The binder covers a patch on an Asp23/Gls24 family envelope stress response protein from Oscillospiraceae, where a helix lies beside the edge of a β-strand. Alanines and valines line the middle of this patch, with charged residues around the rim.

The target sequence: MDNVKSASRTICISDNVLSRVVELAAQEVEGVAGLSPDYDAVTVENLGGAASVNVQVIVKNGCRAVAVANQVQKAVKQGIQDMTGITTVRVNVEVGGMASAE

The starting design, an 88-residue minibinder: MKLLLAVFRLPPDEDEEEVDDAEDFEEDVEELTVKELFAIAAKFLAKRFKLKPKASSLRPRLDDDDGDGTTITFKYKGYTYLFIFIYP

Structure prediction before any mutation:
């Protein structure tokens, strides 16, 4: 049977599921050492036909910060679109720190 | 490569942006390391706003926008600073 519903025509996906998608997508990007340890490192707002995401990543020392952040942005957008079909996705990527060279 | 850099400061109550004149920026922002980006941000905050942040205390955020540029924001002492790098 069809996924009878969500409360409307739009598929209702919880913020928790979207947050997991963001977490996984961001960490697949080369140069990302991990997510910020803060519990608000991933913030997702589902706006129905759009989504707004803020994600805080830790970047490996020596990586190009903006290039890595751009790749995270693209990966997260793709992950959300694949899961939800939402095409209007804004992803802001914060660099919360660098992984130290040990 | 040449870019134009415009820097804005948003007050805590948000309202008006302070608009600065754009400057030439001779580096490719996408080639900057995290450390270099922090240093550039700290330098501009000192020059334009007479602030003395430690580079490591800044948390740059790449904002998603539709423009032909790169927007980096920083929060510092209650203000949000937008660094907009515009590709010619």
């Amino acid at each position: 049977m069809d996924n009878v519903k969500s409360a409307s025509r739009t598929i209702c996906i919880s913020d928790n599921v979207l947050s997991r998608v963001v977490e996984l997508a961001a960490q697949e990007v080369e140069g990302v050492a991990g997510l910020s340890p803060d519990y608000d490192a991933v913030t997702v707002e589902n706006l129905g036909g759009a989504a707004s995401v803020n994600v805080q990543v830790i970047v490996k020392n020596g990586c190009r910060a903006v290039a890595v952040a751009n790749q995270v942005q693209k990966a997260v957008k793709q992950g959300i679109q694949d899961m939800t079909g939402i095409t209007t996705v804004r992803v802001n990527v914060e660099v919360g720190g660098m992984a130290s060279a040990e | 490569m040449k870019l134009l850099l415009a820097v804005f400061r948003l007050p805590p109550d948000e309202d008006e942006e302070e608009v600065d004149d754009a400057e030439d920026f001779e580096e490719d922002v996408e080639e900057l390391t995290v450390k270099e980006l922090f240093a550039i941000a700290a330098k501009f905050l000192a020059k334009r706003f007479k602030l003395k942040p430690k580079a490591s205390s800044l948390r740059p955020r790449l904002d998603d926008d539709d423009g032909d540029g790169t927007t980096i924001t920083f929060k510092y002492k209650g203000y949000t600073y937008l660094f907009i790098f515009i590709y010619p």

All structures and outcomes here come from computational prediction, with no experiment to confirm them. Each round makes swaps in the baseline, the best design so far, and only improvements are carried forward.

What does T33→V/R61→V do? The binder's T33 grazes the target loop around G62, while its strand residue R61 lies against target N92, V93 and E94. The variant is predicted to bind far worse, and it cannot be placed reliably on the target. Both swaps remove polar groups, but their effects cannot be separated.

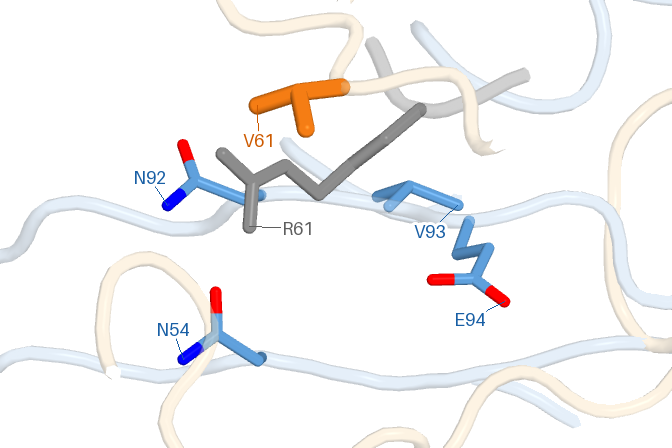
R61→V laid onto the earlier pose near target N54, N92, V93 and E94, with the old side chain gray, the new one orange and target residues blue. Dashes in these pictures mark polar contacts in a single prediction; some don't hold up in repeat predictions, and the text doesn't count them.

How about V29→L/L62→F? V29, in a binder loop, skims target V66, and L62 rests on target A69 and N70 while pairing its backbone with V93. Predicted affinity is higher, making this the baseline. L29 now presses on V66, and F62 spreads over target A65, V66, A69 and V95, keeping the pairing and adding a backbone hydrogen bond to Q73. Larger hydrophobic groups probably cover this patch better, despite some contacts lost elsewhere, though neither swap can be credited alone.

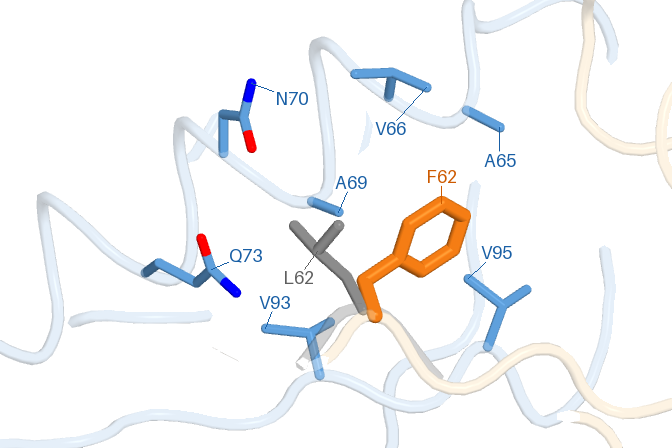
L62→F among target A65, V66, A69, N70, Q73, V93 and V95.

What comes of R59→K/D64→E? These binder loop residues form salt bridges, R59 with target D38 and D64 with target K77. Predicted affinity is about the same. K59 loses its bridge, while E64 keeps the one to K77 along with its hydrogen bonds. Preserving both charges may soften the change.

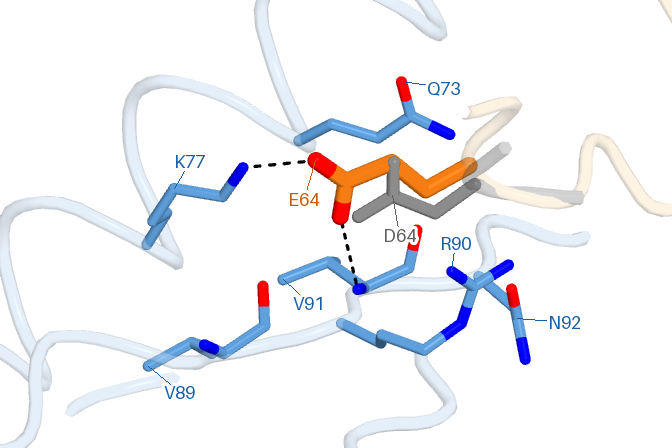
D64→E beside target K77, R90, V91 and N92.

What happens with R61→N, which shortens a side chain resting on target N92 and E94? The design is predicted to bind about as well. N61 only brushes the target strand, suggesting that the arginine's packing contributes little in this baseline.

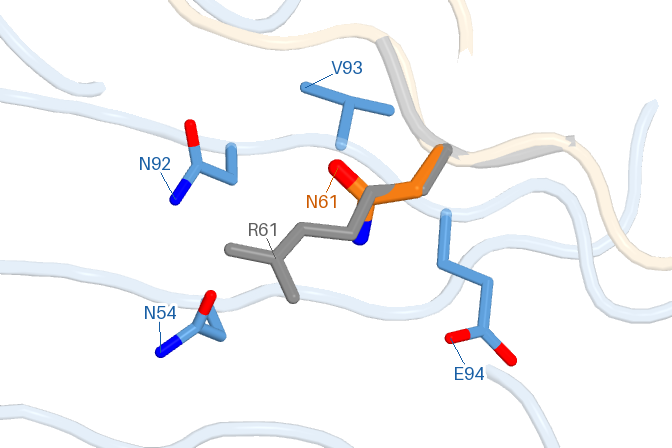
R61→N near target N54, N92, V93 and E94.

And D64→L? Besides bridging to target K77, D64 hydrogen-bonds with target R90, V91 and N92. The swap is expected to reduce affinity. L64 sits against target A69 and N70 instead, and the binder's F62 loses its bond to Q73. A new salt bridge from binder D63 to target R90 apparently cannot replace the lost polar network.

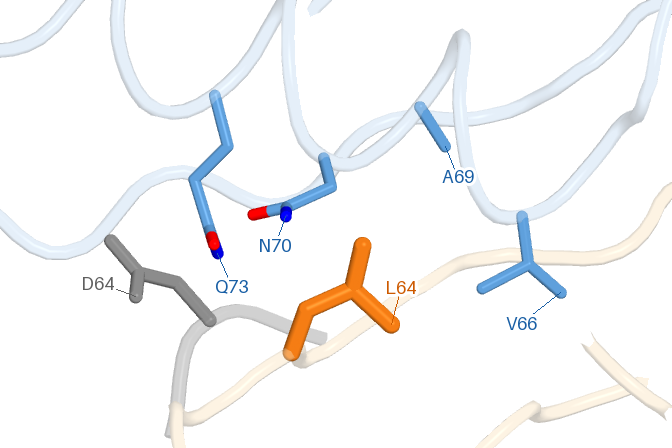
D64→L, with the old binder laid onto the new pose, near target V66, A69, N70 and Q73.

How does L32→M/F62→Y fare? L32 makes a backbone hydrogen bond with target A65, and F62 covers the hydrophobic patch. This variant is a poorer predicted binder. Both positions keep their contacts, so the cause is unclear. A tyrosine hydroxyl may be costly among nonpolar neighbors, but the methionine could also be responsible.

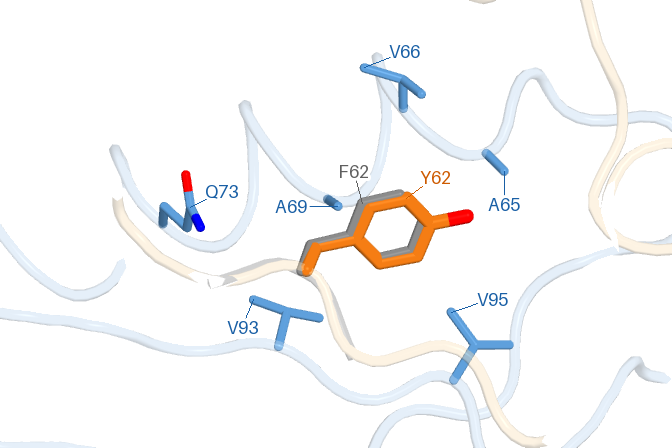
F62→Y among target A65, V66, A69 and V95.

What about L29→E/T33→H, at loop positions touching target V66 and G62 respectively? Predicted affinity is far lower, and no trustworthy complex emerges. A charge beside valine or a bulky ring against the target loop could each plausibly do the damage.

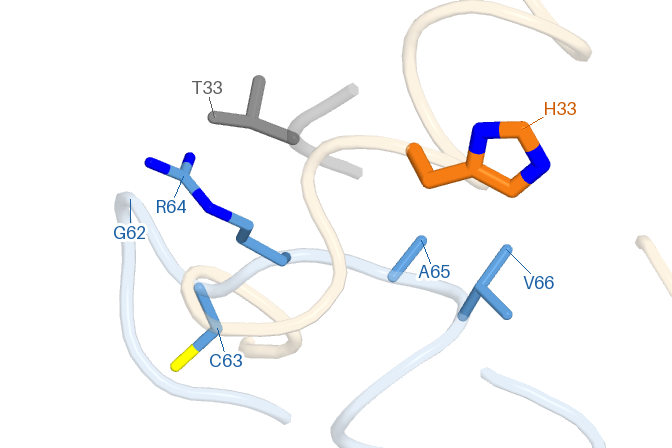
T33→H laid onto the earlier pose beside target G62, C63, R64, A65 and V66.

Does L37→I matter, at a binder helix position just within reach of target A65? Predicted binding is essentially unchanged. Isoleucine makes the same glancing contact, probably too marginal for its shape to count.

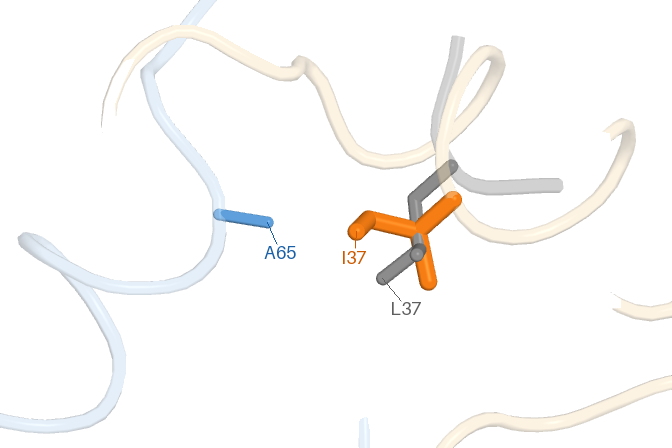
L37→I next to target A65.

What does F38→D do in the same helix, where phenylalanine grazes target V95? The design is predicted to bind more tightly and becomes the baseline. The binder's new D38 has no lasting target contact, but its R59 gains a hydrogen bond to the backbone of target G96, and its R61 one to target N54. The benefit seems indirect, perhaps a small shift in how the binder sits.

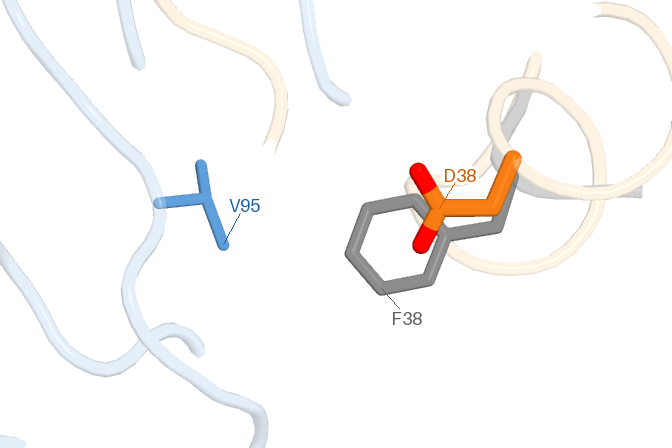
F38→D in the binder, near target V95.

How does the helix respond to V34→P/L37→P? V34 nestles against target A65, V95 and M98, while L37 skims A65. The variant is predicted to bind far more weakly, with no dependable placement. Proline lacks the backbone NH used in helical hydrogen bonding, so the pair may distort the helix as well as remove valine's packing.

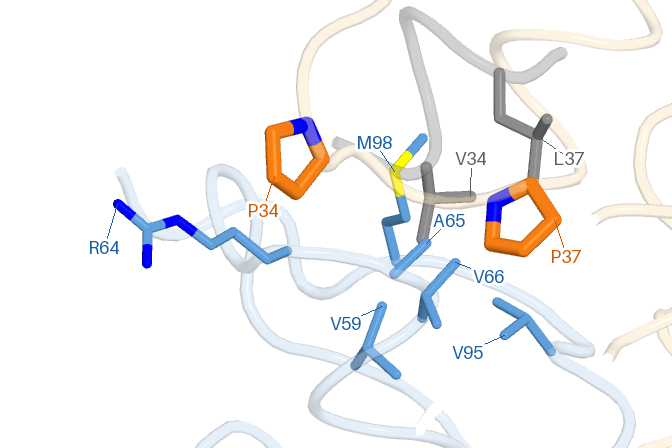
V34→P/L37→P laid onto the earlier pose near target V59, A65, V95 and M98.

What about P53→V, in a binder loop with no persistent target contact? Predicted affinity holds level. Valine also stays clear of the target, which probably explains the indifference.

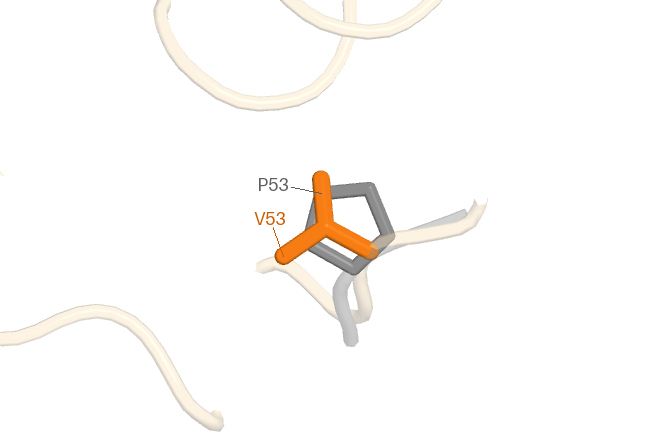
P53→V, with no target residue close enough to draw.

What follows from E30→Y, where the loop glutamate lightly touches target R64? The design is expected to bind about equally well. Tyrosine leans on target V66, but that contact apparently brings no net gain, perhaps because binder L29 already touches this valine.

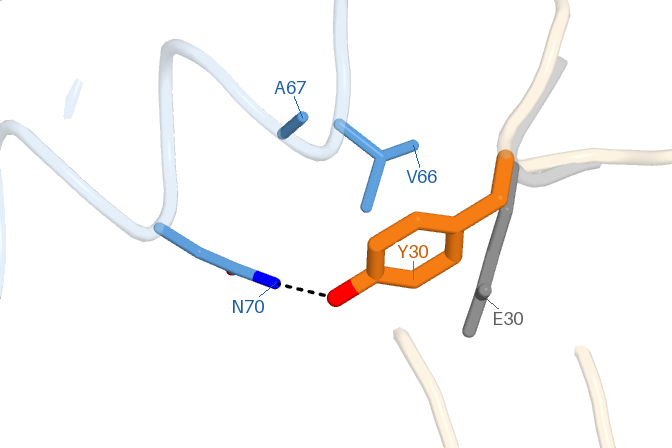
E30→Y near target V66, A67 and N70.

How about P60→Y/D63→T? P60 sits against target V95 and pairs with its backbone, while D63 brushes target Q73 and N92. The combination is predicted to bind worse. Y60 keeps the backbone bond but loses the packing, T63 remains peripheral, and binder V34 loses contact with target A65 and V95. Loosened hydrophobic packing may outweigh the polar contacts gained elsewhere, though neither swap is tested alone.

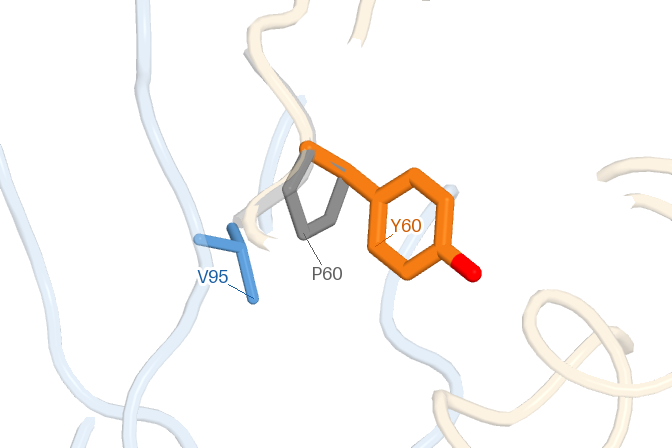
P60→Y beside target V95.

What is the effect of E31→Q, at a loop residue that forms a salt bridge with target R64? Predicted affinity hardly moves. Glutamine lies against R64 and hydrogen-bonds to it, so a neutral polar partner seems sufficient.

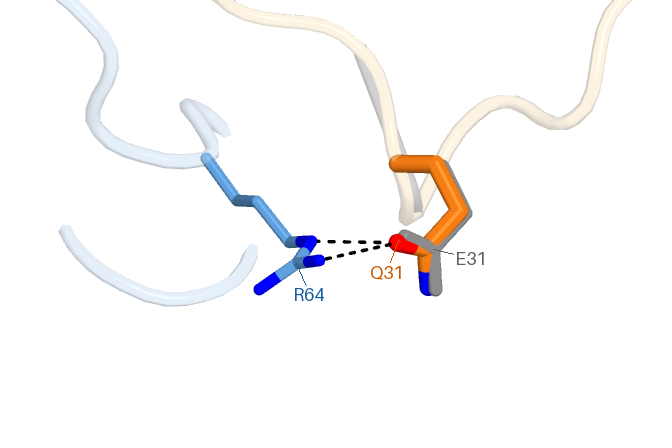
E31→Q beside target R64.

And D63→I, at the strand position that skims target Q73 and N92? This swap is expected to enhance affinity, and it joins the baseline. I63 settles against N92, and binder D66 gains a salt bridge with target R90. Isoleucine suits β-strands and offers more nonpolar surface than aspartate or threonine, which may steady this segment.

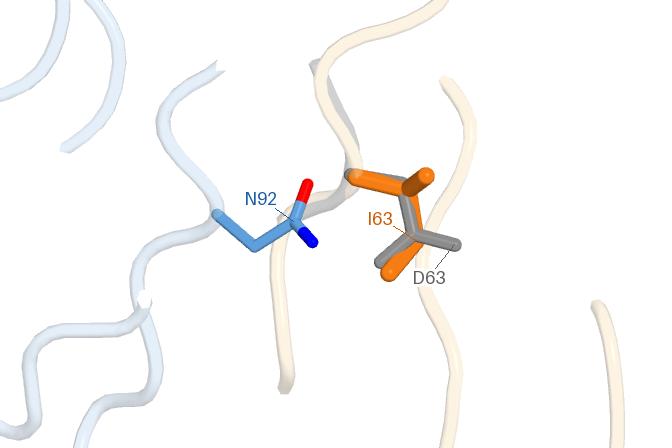
D63→I next to target N92.

Does L51→V change anything, in a loop that makes no regular contact with the target? Predicted binding stays much the same. V51 makes none either, so the size difference probably goes unfelt at the interface.

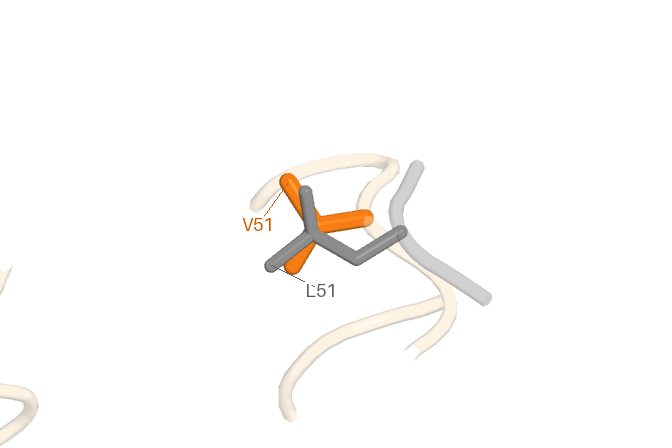
L51→V, with no target residue near enough to show.

What does R61→Q/D64→Y do? R61 now hydrogen-bonds to target N54 and lies on N92 and E94, while D64 holds its network around target K77. The result is a far poorer predicted binder. Q61 retains only the E94 contact, Y64 loses the K77 bridge and the bond to target V91, and binder D66 loses its bridge to R90. Removing the acid likely contributes, as D64→L suggests, but the swap at 61 may add to the cost.

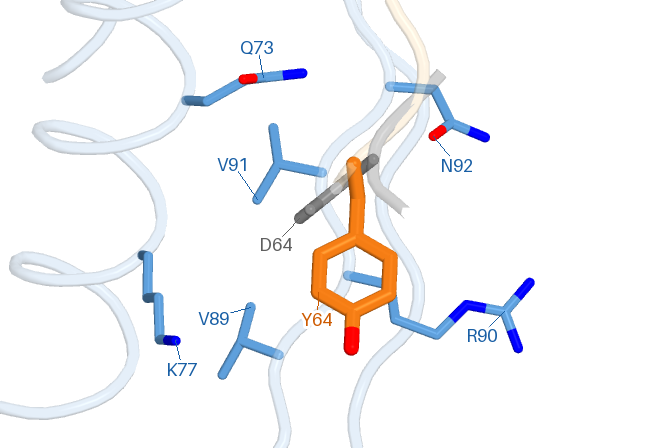
D64→Y near target K77, R90, V91 and N92.

What happens with E30→N, back at the glutamate that grazes target R64? Predicted affinity is far lower. N30 only skirts target R64, V66 and A67, and binder R59 stops resting on target E94. These contacts do not explain so large a drop, nor does lost charge alone, since tyrosine is tolerated here.

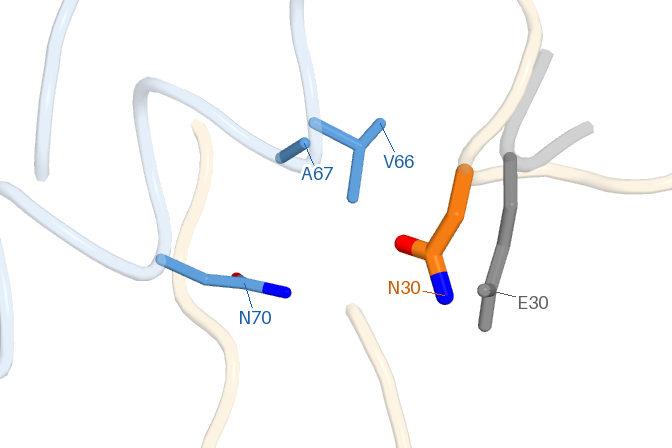
E30→N near target V66, A67 and N70.

The best design carries V29→L/F38→D/L62→F/D63→I. It is predicted to bind far better than the start, with a confidently modelled interface.

Its sequence: MKLLLAVFRLPPDEDEEEVDDAEDFEEDLEELTVKELDAIAAKFLAKRFKLKPKASSLRPRFIDDDGDGTTITFKYKGYTYLFIFIYP

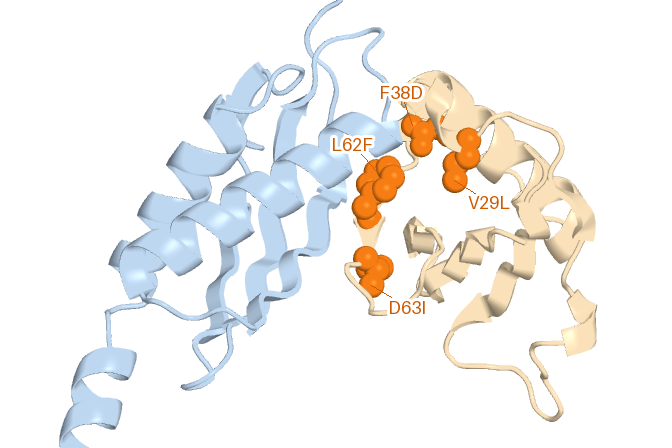
The final complex, with the target pale blue, the binder pale orange and side chains that differ from the start as orange spheres.

The predictions favor a binder that pairs its backbone with target V93 and V95, through positions 62 and 60, and with target A65, through position 32. Around those bonds they favor hydrophobic cover: phenylalanine at 62 over target A65, V66 and A69 together with leucine at 29 on V66, valine at 34 against A65, V95 and M98, and isoleucine at 63 on N92. At the rim, they prefer an acid at binder position 64 facing target K77, while glutamate or glutamine at 31 serves for target R64. Aspartate at binder position 38 appears to help indirectly.

The predictions disfavor leucine at binder position 64 and asparagine at 30. Paired swaps also warn, less specifically, against prolines at 34 and 37, tyrosine at 60, 62 or 64, glutamate at 29, and replacing the binder's T33.